The target is a bacterial transposase of the PD-(D/E)XK nuclease family, or possibly one domain of it. The binder is a nanobody of 113 residues.

Target sequence: MDTKEQMDLKRKETLDAIRKLCLLDDNLMTLVFDRNIEATELLLNVILRRNDLRVLDVVAQREYKNPMPGGRSITIDIYAVDGNDKVYDIEVQRASEGADVHRARFHSSMIDTKMLKVGQEFKEIHDSYVIFITANDVIGAGCSLYHVNRTIEETGAYFNDGSHIIYVNGSYKDDNDPVGKLMHDFRCLSSVDMFYPILAEQVKYFKETEGGQEIMCQVFEDLAEKRVTEEKKAFARRLIARGKQTLEEIAEDAELPIEVVRDLAGLQLA

Starting nanobody: QVQLQESGGGLVQAGGSLRLSCAASGNLASIVYVGWYRQAPGKEREFVAAILSSGTTFYADSVKGRFTISRDNAKNTVYLQMNSLKPEDTAVYYCASGYELYWGQGTQVTVSS

Backbone model:
Amino acid sequence: MDTKEQMDLKRKETLDAIRKLCLLDDNLMTLVFDRNIEATELLLNVILRRNDLRVLDVVAQREYKNPMPGGRSITIDIYAVDGNDKVYDIEVQRASEGADVHRARFHSSMIDTKMLKVGQEFKEIHDSYVIFITANDVIGAGCSLYHVNRTIEETGAYFNDGSHIIYVNGSYKDDNDPVGKLMHDFRCLSSVDMFYPILAEQVKYFKETEGGQEIMCQVFEDLAEKRVTEEKKAFARRLIARGKQTLEEIAEDAELPIEVVRDLAGLQLA
Amino acid sequence: QVQLQESGGGLVQAGGSLRLSCAASGNLASIVYVGWYRQAPGKEREFVAAILSSGTTFYADSVKGRFTISRDNAKNTVYLQMNSLKPEDTAVYYCASGYELYWGQGTQVTVSS
Repeated sequence: MDTKEQMDLKRKETLDAIRKLCLLDDNLMTLVFDRNIEATELLLNVILRRNDLRVLDVVAQREYKNPMPGGRSITIDIYAVDGNDKVYDIEVQRASEGADVHRARFHSSMIDTKMLKVGQEFKEIHDSYVIFITANDVIGAGCSLYHVNRTIEETGAYFNDGSHIIYVNGSYKDDNDPVGKLMHDFRCLSSVDMFYPILAEQVKYFKETEGGQEIMCQVFEDLAEKRVTEEKKAFARRLIARGKQTLEEIAEDAELPIEVVRDLAGLQLA
Repeated sequence: QVQLQESGGGLVQAGGSLRLSCAASGNLASIVYVGWYRQAPGKEREFVAAILSSGTTFYADSVKGRFTISRDNAKNTVYLQMNSLKPEDTAVYYCASGYELYWGQGTQVTVSS
């Protein structure tokens, strides 16, 4: 097989992979919703059962770095802010483990740490919503939505601290319910099968037009490079821990720039 | 609770025009989405057109080029201008907000051949 035939086969395999994507896949979901106020307004108004939620800003893949050395950072799939300064973390998860309740708690905590500056009162914290859209019914009660709020056990009243967690059951089916239609659209592989034209037009662009498919192919290439780089870093970390080689030798063996290996050694030996 | 009221339906000859109105009981400017849907006898309700608070519009393929949706926030009303009407457009027309959470009562449109 010559080089042109290898490149043609690789592209065909990538296009086949693109055809299998739906909005439950974060690679497609983040492209569709990134800076897309109108699609995000659809999503949030349907999930929150409102008609008046205005979205002011939407960013995909927002990184929240942990300030503690060795602390775990998060990357938010879709971060949004509405017209009342409420904030939204929207996550899609095909695997149930990725929607673990402790992950939702950790995301909520990381968001809260970014809300207040020195001198602000604690009551100035904005409401936060951590929303997990899951392919399977992770909570397991057959509902379309699960609203998680803190309660005061002795009174039964809500704590009303403005911290919300919502699980959206991506397996929920009901074509007469806006949430059911939304989850139907999230499962669709083809735009012609979708109920919401706001989403259908975006899915058609990314999956079914040459221009959009080129963007998706580049995303797949970037992810493949990132995965290779992360495996090289993991190998370099093991060699650093063994302490048998110079950092220059480790960089050569792991096929990484020396600057990257030096950074890894600083974090690991600190 | 938002209330929506359709009006402007009626009987029209093929090739004719009608304008439907969807009056909102509250402040339309705060309503993000208004959609028009239709249901012919024995058929499922189908999407026709929608307008967002941004002014962005969407149309079903079957009506694109013939129907125009518009929004007048000062009058709290969304309009559906229906031109070049066909017998296939005969249906009860509904407006909805909350993306399909709140519905009007519907208005009958009948297109005679």

The site combines helical residues (Glu38, Glu41, Leu42, Asn45, Val46, Pro178, Lys181, Pro197, Ile198 and Glu201) with loop residues (Arg49 through Arg54, and Tyr196). Both chains are numbered sequentially, with no antibody numbering scheme.

Every structure and effect below is a model's prediction, plausible but never checked by experiment. Each step mutates the best design so far, called the template, and is judged against it.

Before I put p.Ala29Ser with p.Thr56Ser on the order sheet, tell me: does the pair hurt predicted binding?

Result: No, it helps. In CDR1, Ala29 has no stable contact, whereas serine brushes the target's Arg54. In CDR2, Ser56 keeps the hydrogen bond that threonine makes to the target's Glu38, so the methyl group is unnecessary for that bond. The binder's Ser97 loses its hydrogen bond to the target's Asn51. These small shifts do not clearly explain the gain, and neither mutation can be credited alone. Both enter the template.

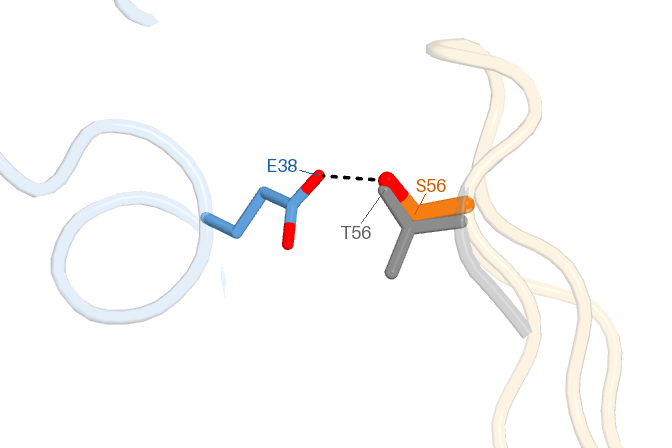
The p.Thr56Ser mutation beside the target's Glu38, with the old side chain gray, the new one orange and target residues blue. In every panel, a dashed line is a polar contact in that particular model; the discussion ignores those that don't recur across predictions.

Gain, loss or no change in predicted binding from p.Val32Ala?

Result: A large loss. Val32, in CDR1, rests against the target's Glu41, Asp52 and Arg54. Alanine keeps the backbone hydrogen bond to the target's Asn51 but otherwise reaches only Glu41, and the binder's Phe47 leaves the target's Pro197. New contacts from the binder's Ser53, Ser54 and Ser97 do not compensate. Alanine is probably too small for this space, and valine stays.

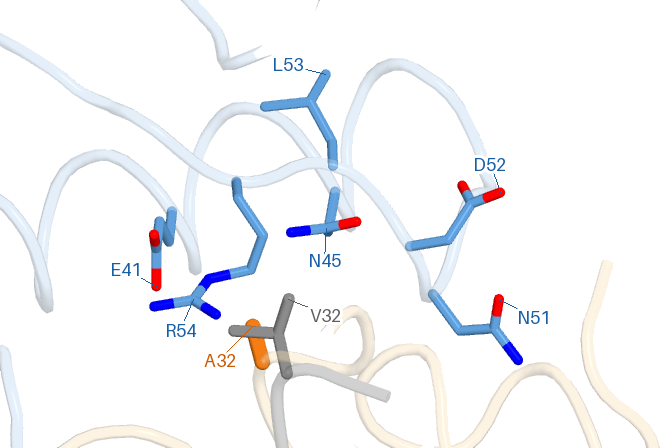
The p.Val32Ala mutation among the target's Glu41, Asn51, Asp52 and Arg54.

Would the p.Gly98Tyr variant be expected to bind less well than the template?

Result: Yes, far less well. Gly98, in CDR3, only grazes the target's Arg50 and Asn51. With tyrosine, the model cannot place the nanobody reliably, so there are no new contacts to interpret. The ring may not fit, or the loop may need a backbone shape that glycine allows. Glycine stays.

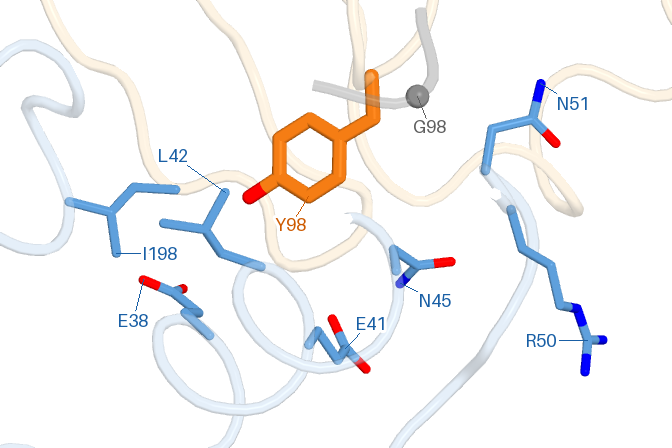
The p.Gly98Tyr mutation near the target's Asn45, Arg50 and Asn51.

Before I order p.Leu101Phe, does it hurt predicted binding?

Result: No, it is essentially neutral. Leu101, in CDR3, lies against the target's Arg49, and phenylalanine also reaches Val46 and Pro178. The binder's Tyr99 and Tyr102 gain hydrogen bonds to the target backbone at Leu42 and Arg49, respectively. The contacts do not explain why this brings no benefit. Either hydrophobic side chain seems acceptable, and the template keeps leucine.

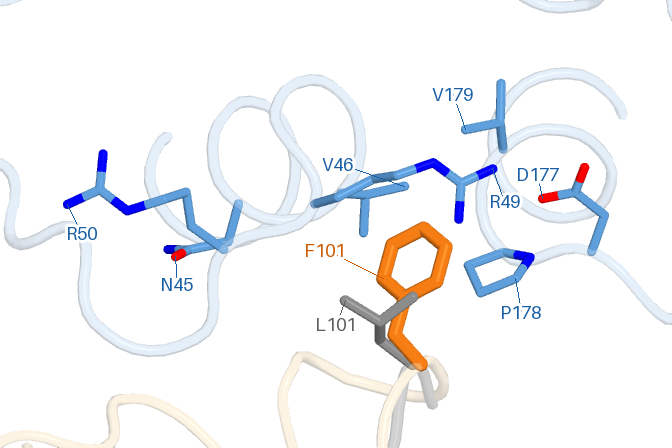
The p.Leu101Phe mutation with the target's Val46, Arg49 and Pro178.

Does the model predict a gain, a loss or no change from p.Phe58Tyr?

Result: A gain. This CDR2 ring covers the target's Pro197, Ile198 and Glu201. Tyrosine preserves that packing and adds a hydrogen bond to the target's Glu38. The binder's Ser97 also regains its bond to the target's Asn51, and its Tyr99 bonds to the target's Leu42 backbone. Tyrosine likely suits a spot where a nonpolar patch borders a carboxylate, with its ring serving one and its hydroxyl the other. Tyr58 joins the template.

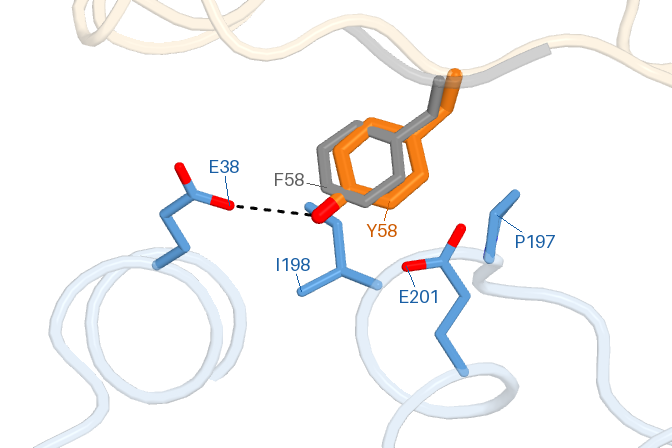
The p.Phe58Tyr mutation with the target's Glu38, Pro197, Ile198 and Glu201.

Would a variant carrying p.Leu52Glu and p.Ser53Thr be predicted to bind less well than the template?

Result: Yes, much less well. The binder's Leu52, in CDR2, sits against the target's Glu38 and Ile198. Glutamate still touches both, but brings negative charge close to the target's Glu38 and Glu41. Threonine at 53 loses serine's light contact with the target's Arg54, and the Tyr99 bond to the target's Leu42 disappears. Charge repulsion is a likely cause, though this step cannot separate the mutations. Neither is kept.

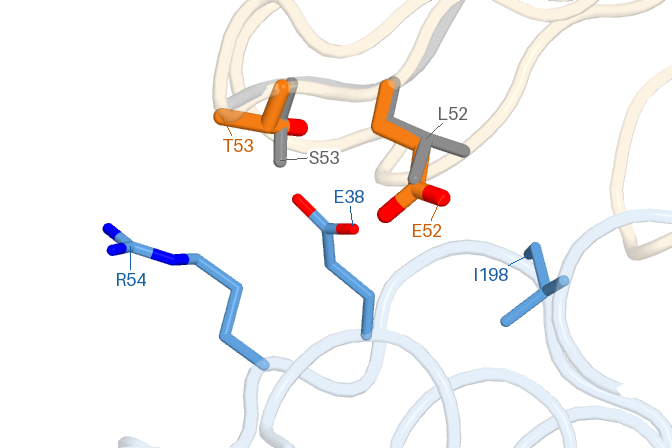
The p.Leu52Glu and p.Ser53Thr mutations near the target's Glu38, Arg54 and Ile198.

Before I order p.Val32Ala on the template that now carries Tyr58, does it hurt predicted binding?

Result: Yes, binding is predicted to suffer. Alanine again holds the backbone bond to the target's Asn51 but gives up valine's contacts with Asp52 and Arg54. The binder's Ser53 gains a hydrogen bond to the target's Arg54, and its Tyr99 trades the bond to the target's Leu42 for one to Tyr196. The loss is milder than before, but seeing it in both backgrounds suggests that valine's bulk matters. Valine stays.

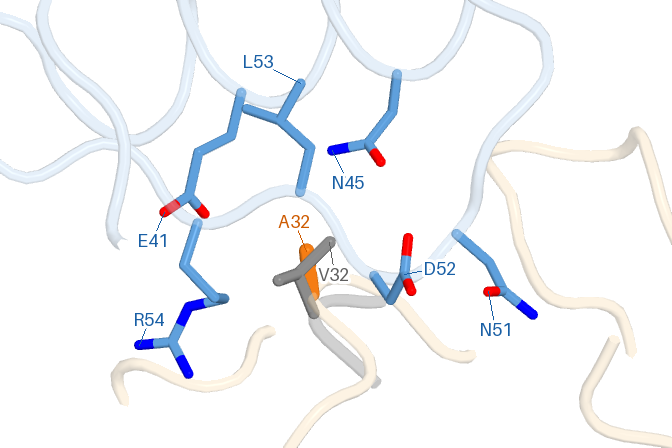
The p.Val32Ala mutation with the target's Asn51, Asp52 and Arg54.

Gain, loss or no change in modelled binding from p.Tyr102Arg?

Result: A large loss. Tyr102, in CDR3, leans on the target's Asn51, while arginine finds no lasting partner. The binder's Tyr99 also loses its bond to the target's Leu42. A flat ring probably fits this loop better than a flexible, positive side chain, especially with the target's Arg49 and Arg50 in the same stretch. Tyrosine stays.

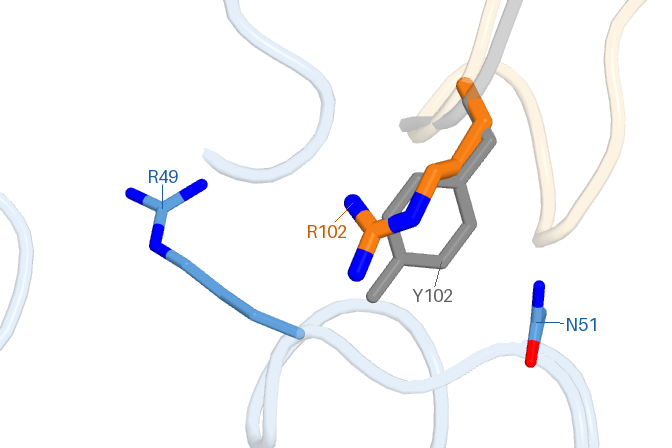
The p.Tyr102Arg mutation beside the target's Arg49 and Asn51.

Would the p.Ser30Thr variant be expected to bind less well than the template?

Result: No, about as well. Serine and threonine at this CDR1 position both just skim the target's Asn51 and Asp52. The position appears peripheral, with little for an extra methyl group to do. The template is unchanged.

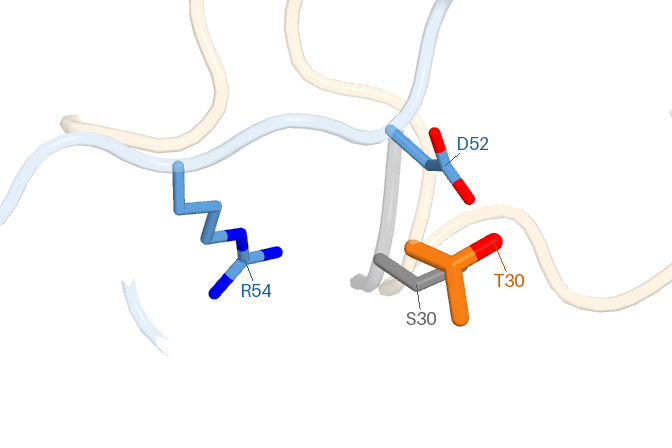
The p.Ser30Thr mutation near the target's Asp52 and Arg54.

Before I put p.Ser30Gly with p.Val32Ile on the order sheet, does the pair hurt predicted binding?

Result: No, it makes little difference. Glycine skims the target's Asn51 and Asp52 as serine does. Isoleucine keeps valine's contacts and extends to the target's Glu41 and Leu53, while the binder's Ser97 loses its bond to Asn51. A slightly larger branched side chain seems tolerated at 32, although the mutations could be offsetting each other. Neither is carried forward.

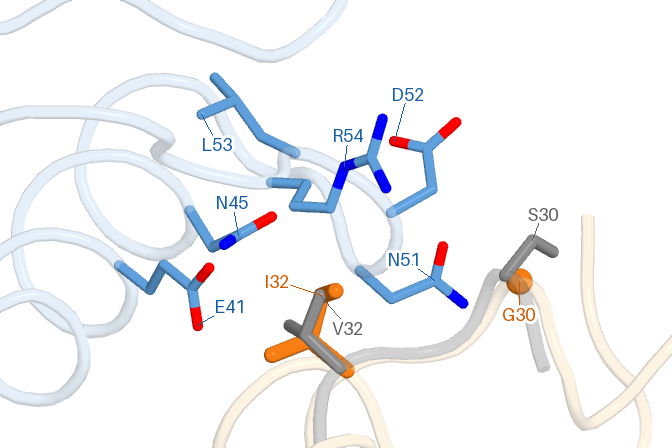
The p.Val32Ile and p.Ser30Gly step, with the target's Glu41, Asn51, Asp52, Leu53 and Arg54.

Is the prediction for p.Val32Glu a gain, a loss or no change?

Result: A large loss. Glutamate keeps the backbone bond to the target's Asn51 and forms a salt bridge with its Arg54. However, it loses contact with the target's Asp52 and sits close to the negative Glu41, and the Tyr99 bond to the target's Leu42 goes too. Repulsion and the cost of shedding water from a charged group probably outweigh the salt bridge. Taken with alanine and isoleucine, this suggests that the position needs uncharged bulk. Valine stays.

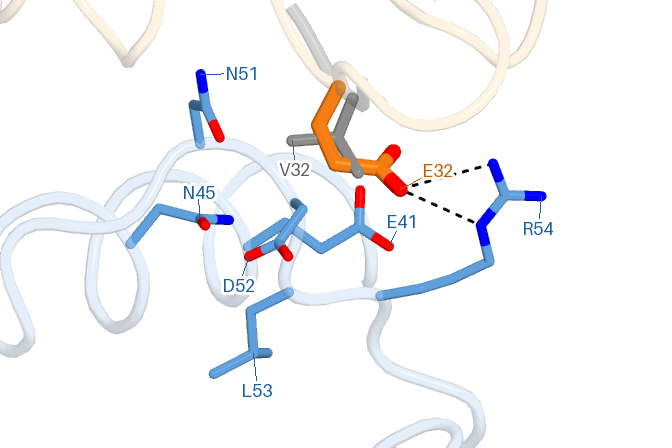
The p.Val32Glu mutation with the target's Glu41, Asn51 and Arg54.

Would the p.Glu100Gly variant be predicted to bind less well than the template?

Result: No, it would bind better in the model. Glu100, in CDR3, lies against the target's Lys181 and forms a salt bridge with it. Glycine gives that up and only brushes the target's Pro178. Next door, the binder's Tyr99 loses its bond to the target's Leu42 but settles against Tyr196, making a backbone hydrogen bond there. Glycine may let the loop seat Tyr99 more favorably, and salt bridges are often worth little in water. Gly100 joins the template.

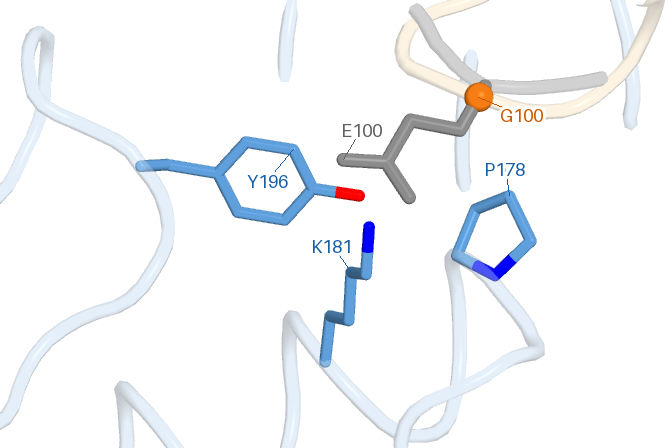
The p.Glu100Gly mutation with the target's Pro178, Lys181 and Tyr196.

Before I order p.Tyr58Asp, does it hurt predicted binding?

Result: Yes, severely. Tyrosine bonds to the target's Glu38 and covers Pro197, Ile198 and Glu201, whereas the aspartate variant yields no trustworthy binding arrangement. Aspartate lacks the ring that phenylalanine and tyrosine share, and would presumably put negative charge near the target's Glu38 and Glu201. Tyrosine stays.

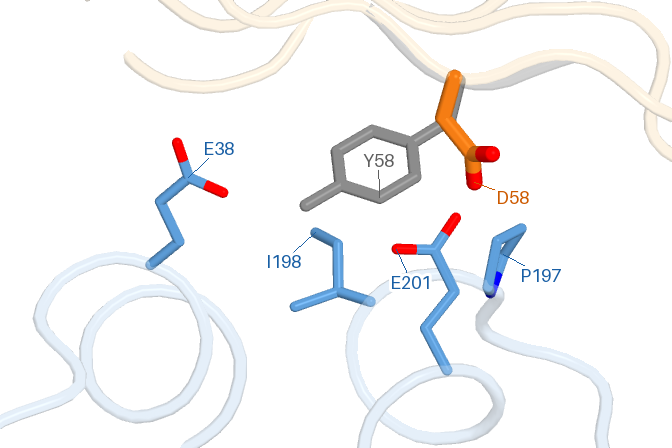
The p.Tyr58Asp variant laid onto the earlier design's pose, with the target's Glu38, Pro197, Ile198 and Glu201.

Gain, loss or no change in predicted binding from p.Ser54Arg?

Result: No real change. The binder's Ser54, in CDR2, hydrogen bonds to the target's Glu38. Arginine instead touches the target's Ile37, forms a salt bridge with Glu41 and bonds to the backbone of Val55. The binder's Ser53 also gains a bond to the target's own Arg54. These additions may simply balance the lost bond and the cost of pinning down a long side chain. Serine stays.

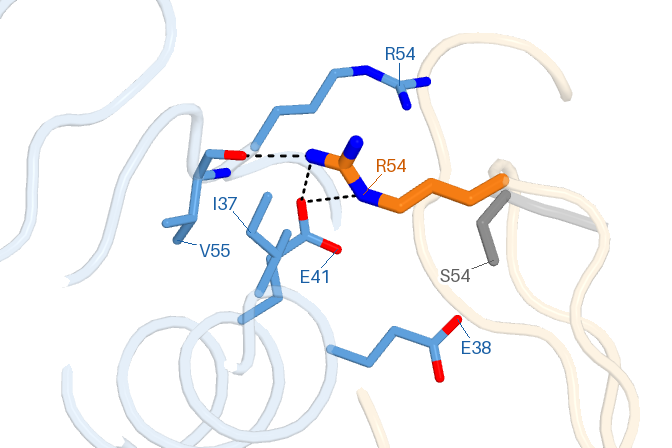
The p.Ser54Arg mutation with the target's Ile37, Glu38, Glu41, Arg54 and Val55.

The best design overall carries p.Ala29Ser, p.Thr56Ser, p.Phe58Tyr and p.Glu100Gly. It is predicted to bind far better than the starting nanobody, and the model is confident of its interface.

Final nanobody: QVQLQESGGGLVQAGGSLRLSCAASGNLSSIVYVGWYRQAPGKEREFVAAILSSGSTYYADSVKGRFTISRDNAKNTVYLQMNSLKPEDTAVYYCASGYGLYWGQGTQVTVSS

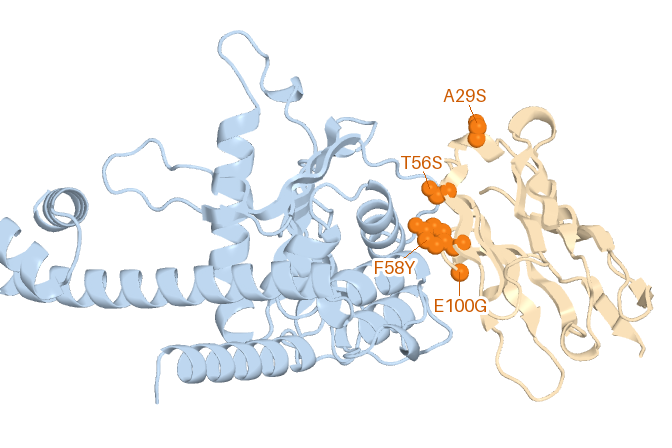
The whole final complex, with the target pale blue, the binder pale orange and the side chains that differ from the start as orange spheres.

What does this target want from a binder?

Around the target's Glu38, the predictions favor hydrogen bond donors, supplied by the binder's Ser54, Ser56 and Tyr58. The target's Pro197 and Ile198 take nonpolar cover from the binder's Tyr33, Phe47, Leu52 and Tyr58, with tyrosine preferred to phenylalanine at 58.

Along the target's loop from Arg49 to Arg54, the predictions favor a branched nonpolar side chain at binder position 32, a hydrophobic one at 101 and tyrosine at 102. The binder's Ser29 and Ser97 add hydrogen bonds there. Its Tyr99 spans the target's Glu41, Leu42, Asn45, Val46 and Tyr196, and glycine is favored on both sides of it, at 98 and 100. Binder positions 30 and 54 allow some variety.

The predictions argue against negative charge at binder positions 32 and 58, and probably 52, all near the target's glutamates. They also disfavor shrinking position 32, a bulky ring at 98 and arginine at 102. Extra contacts, salt bridges included, are not enough in themselves to improve predicted binding.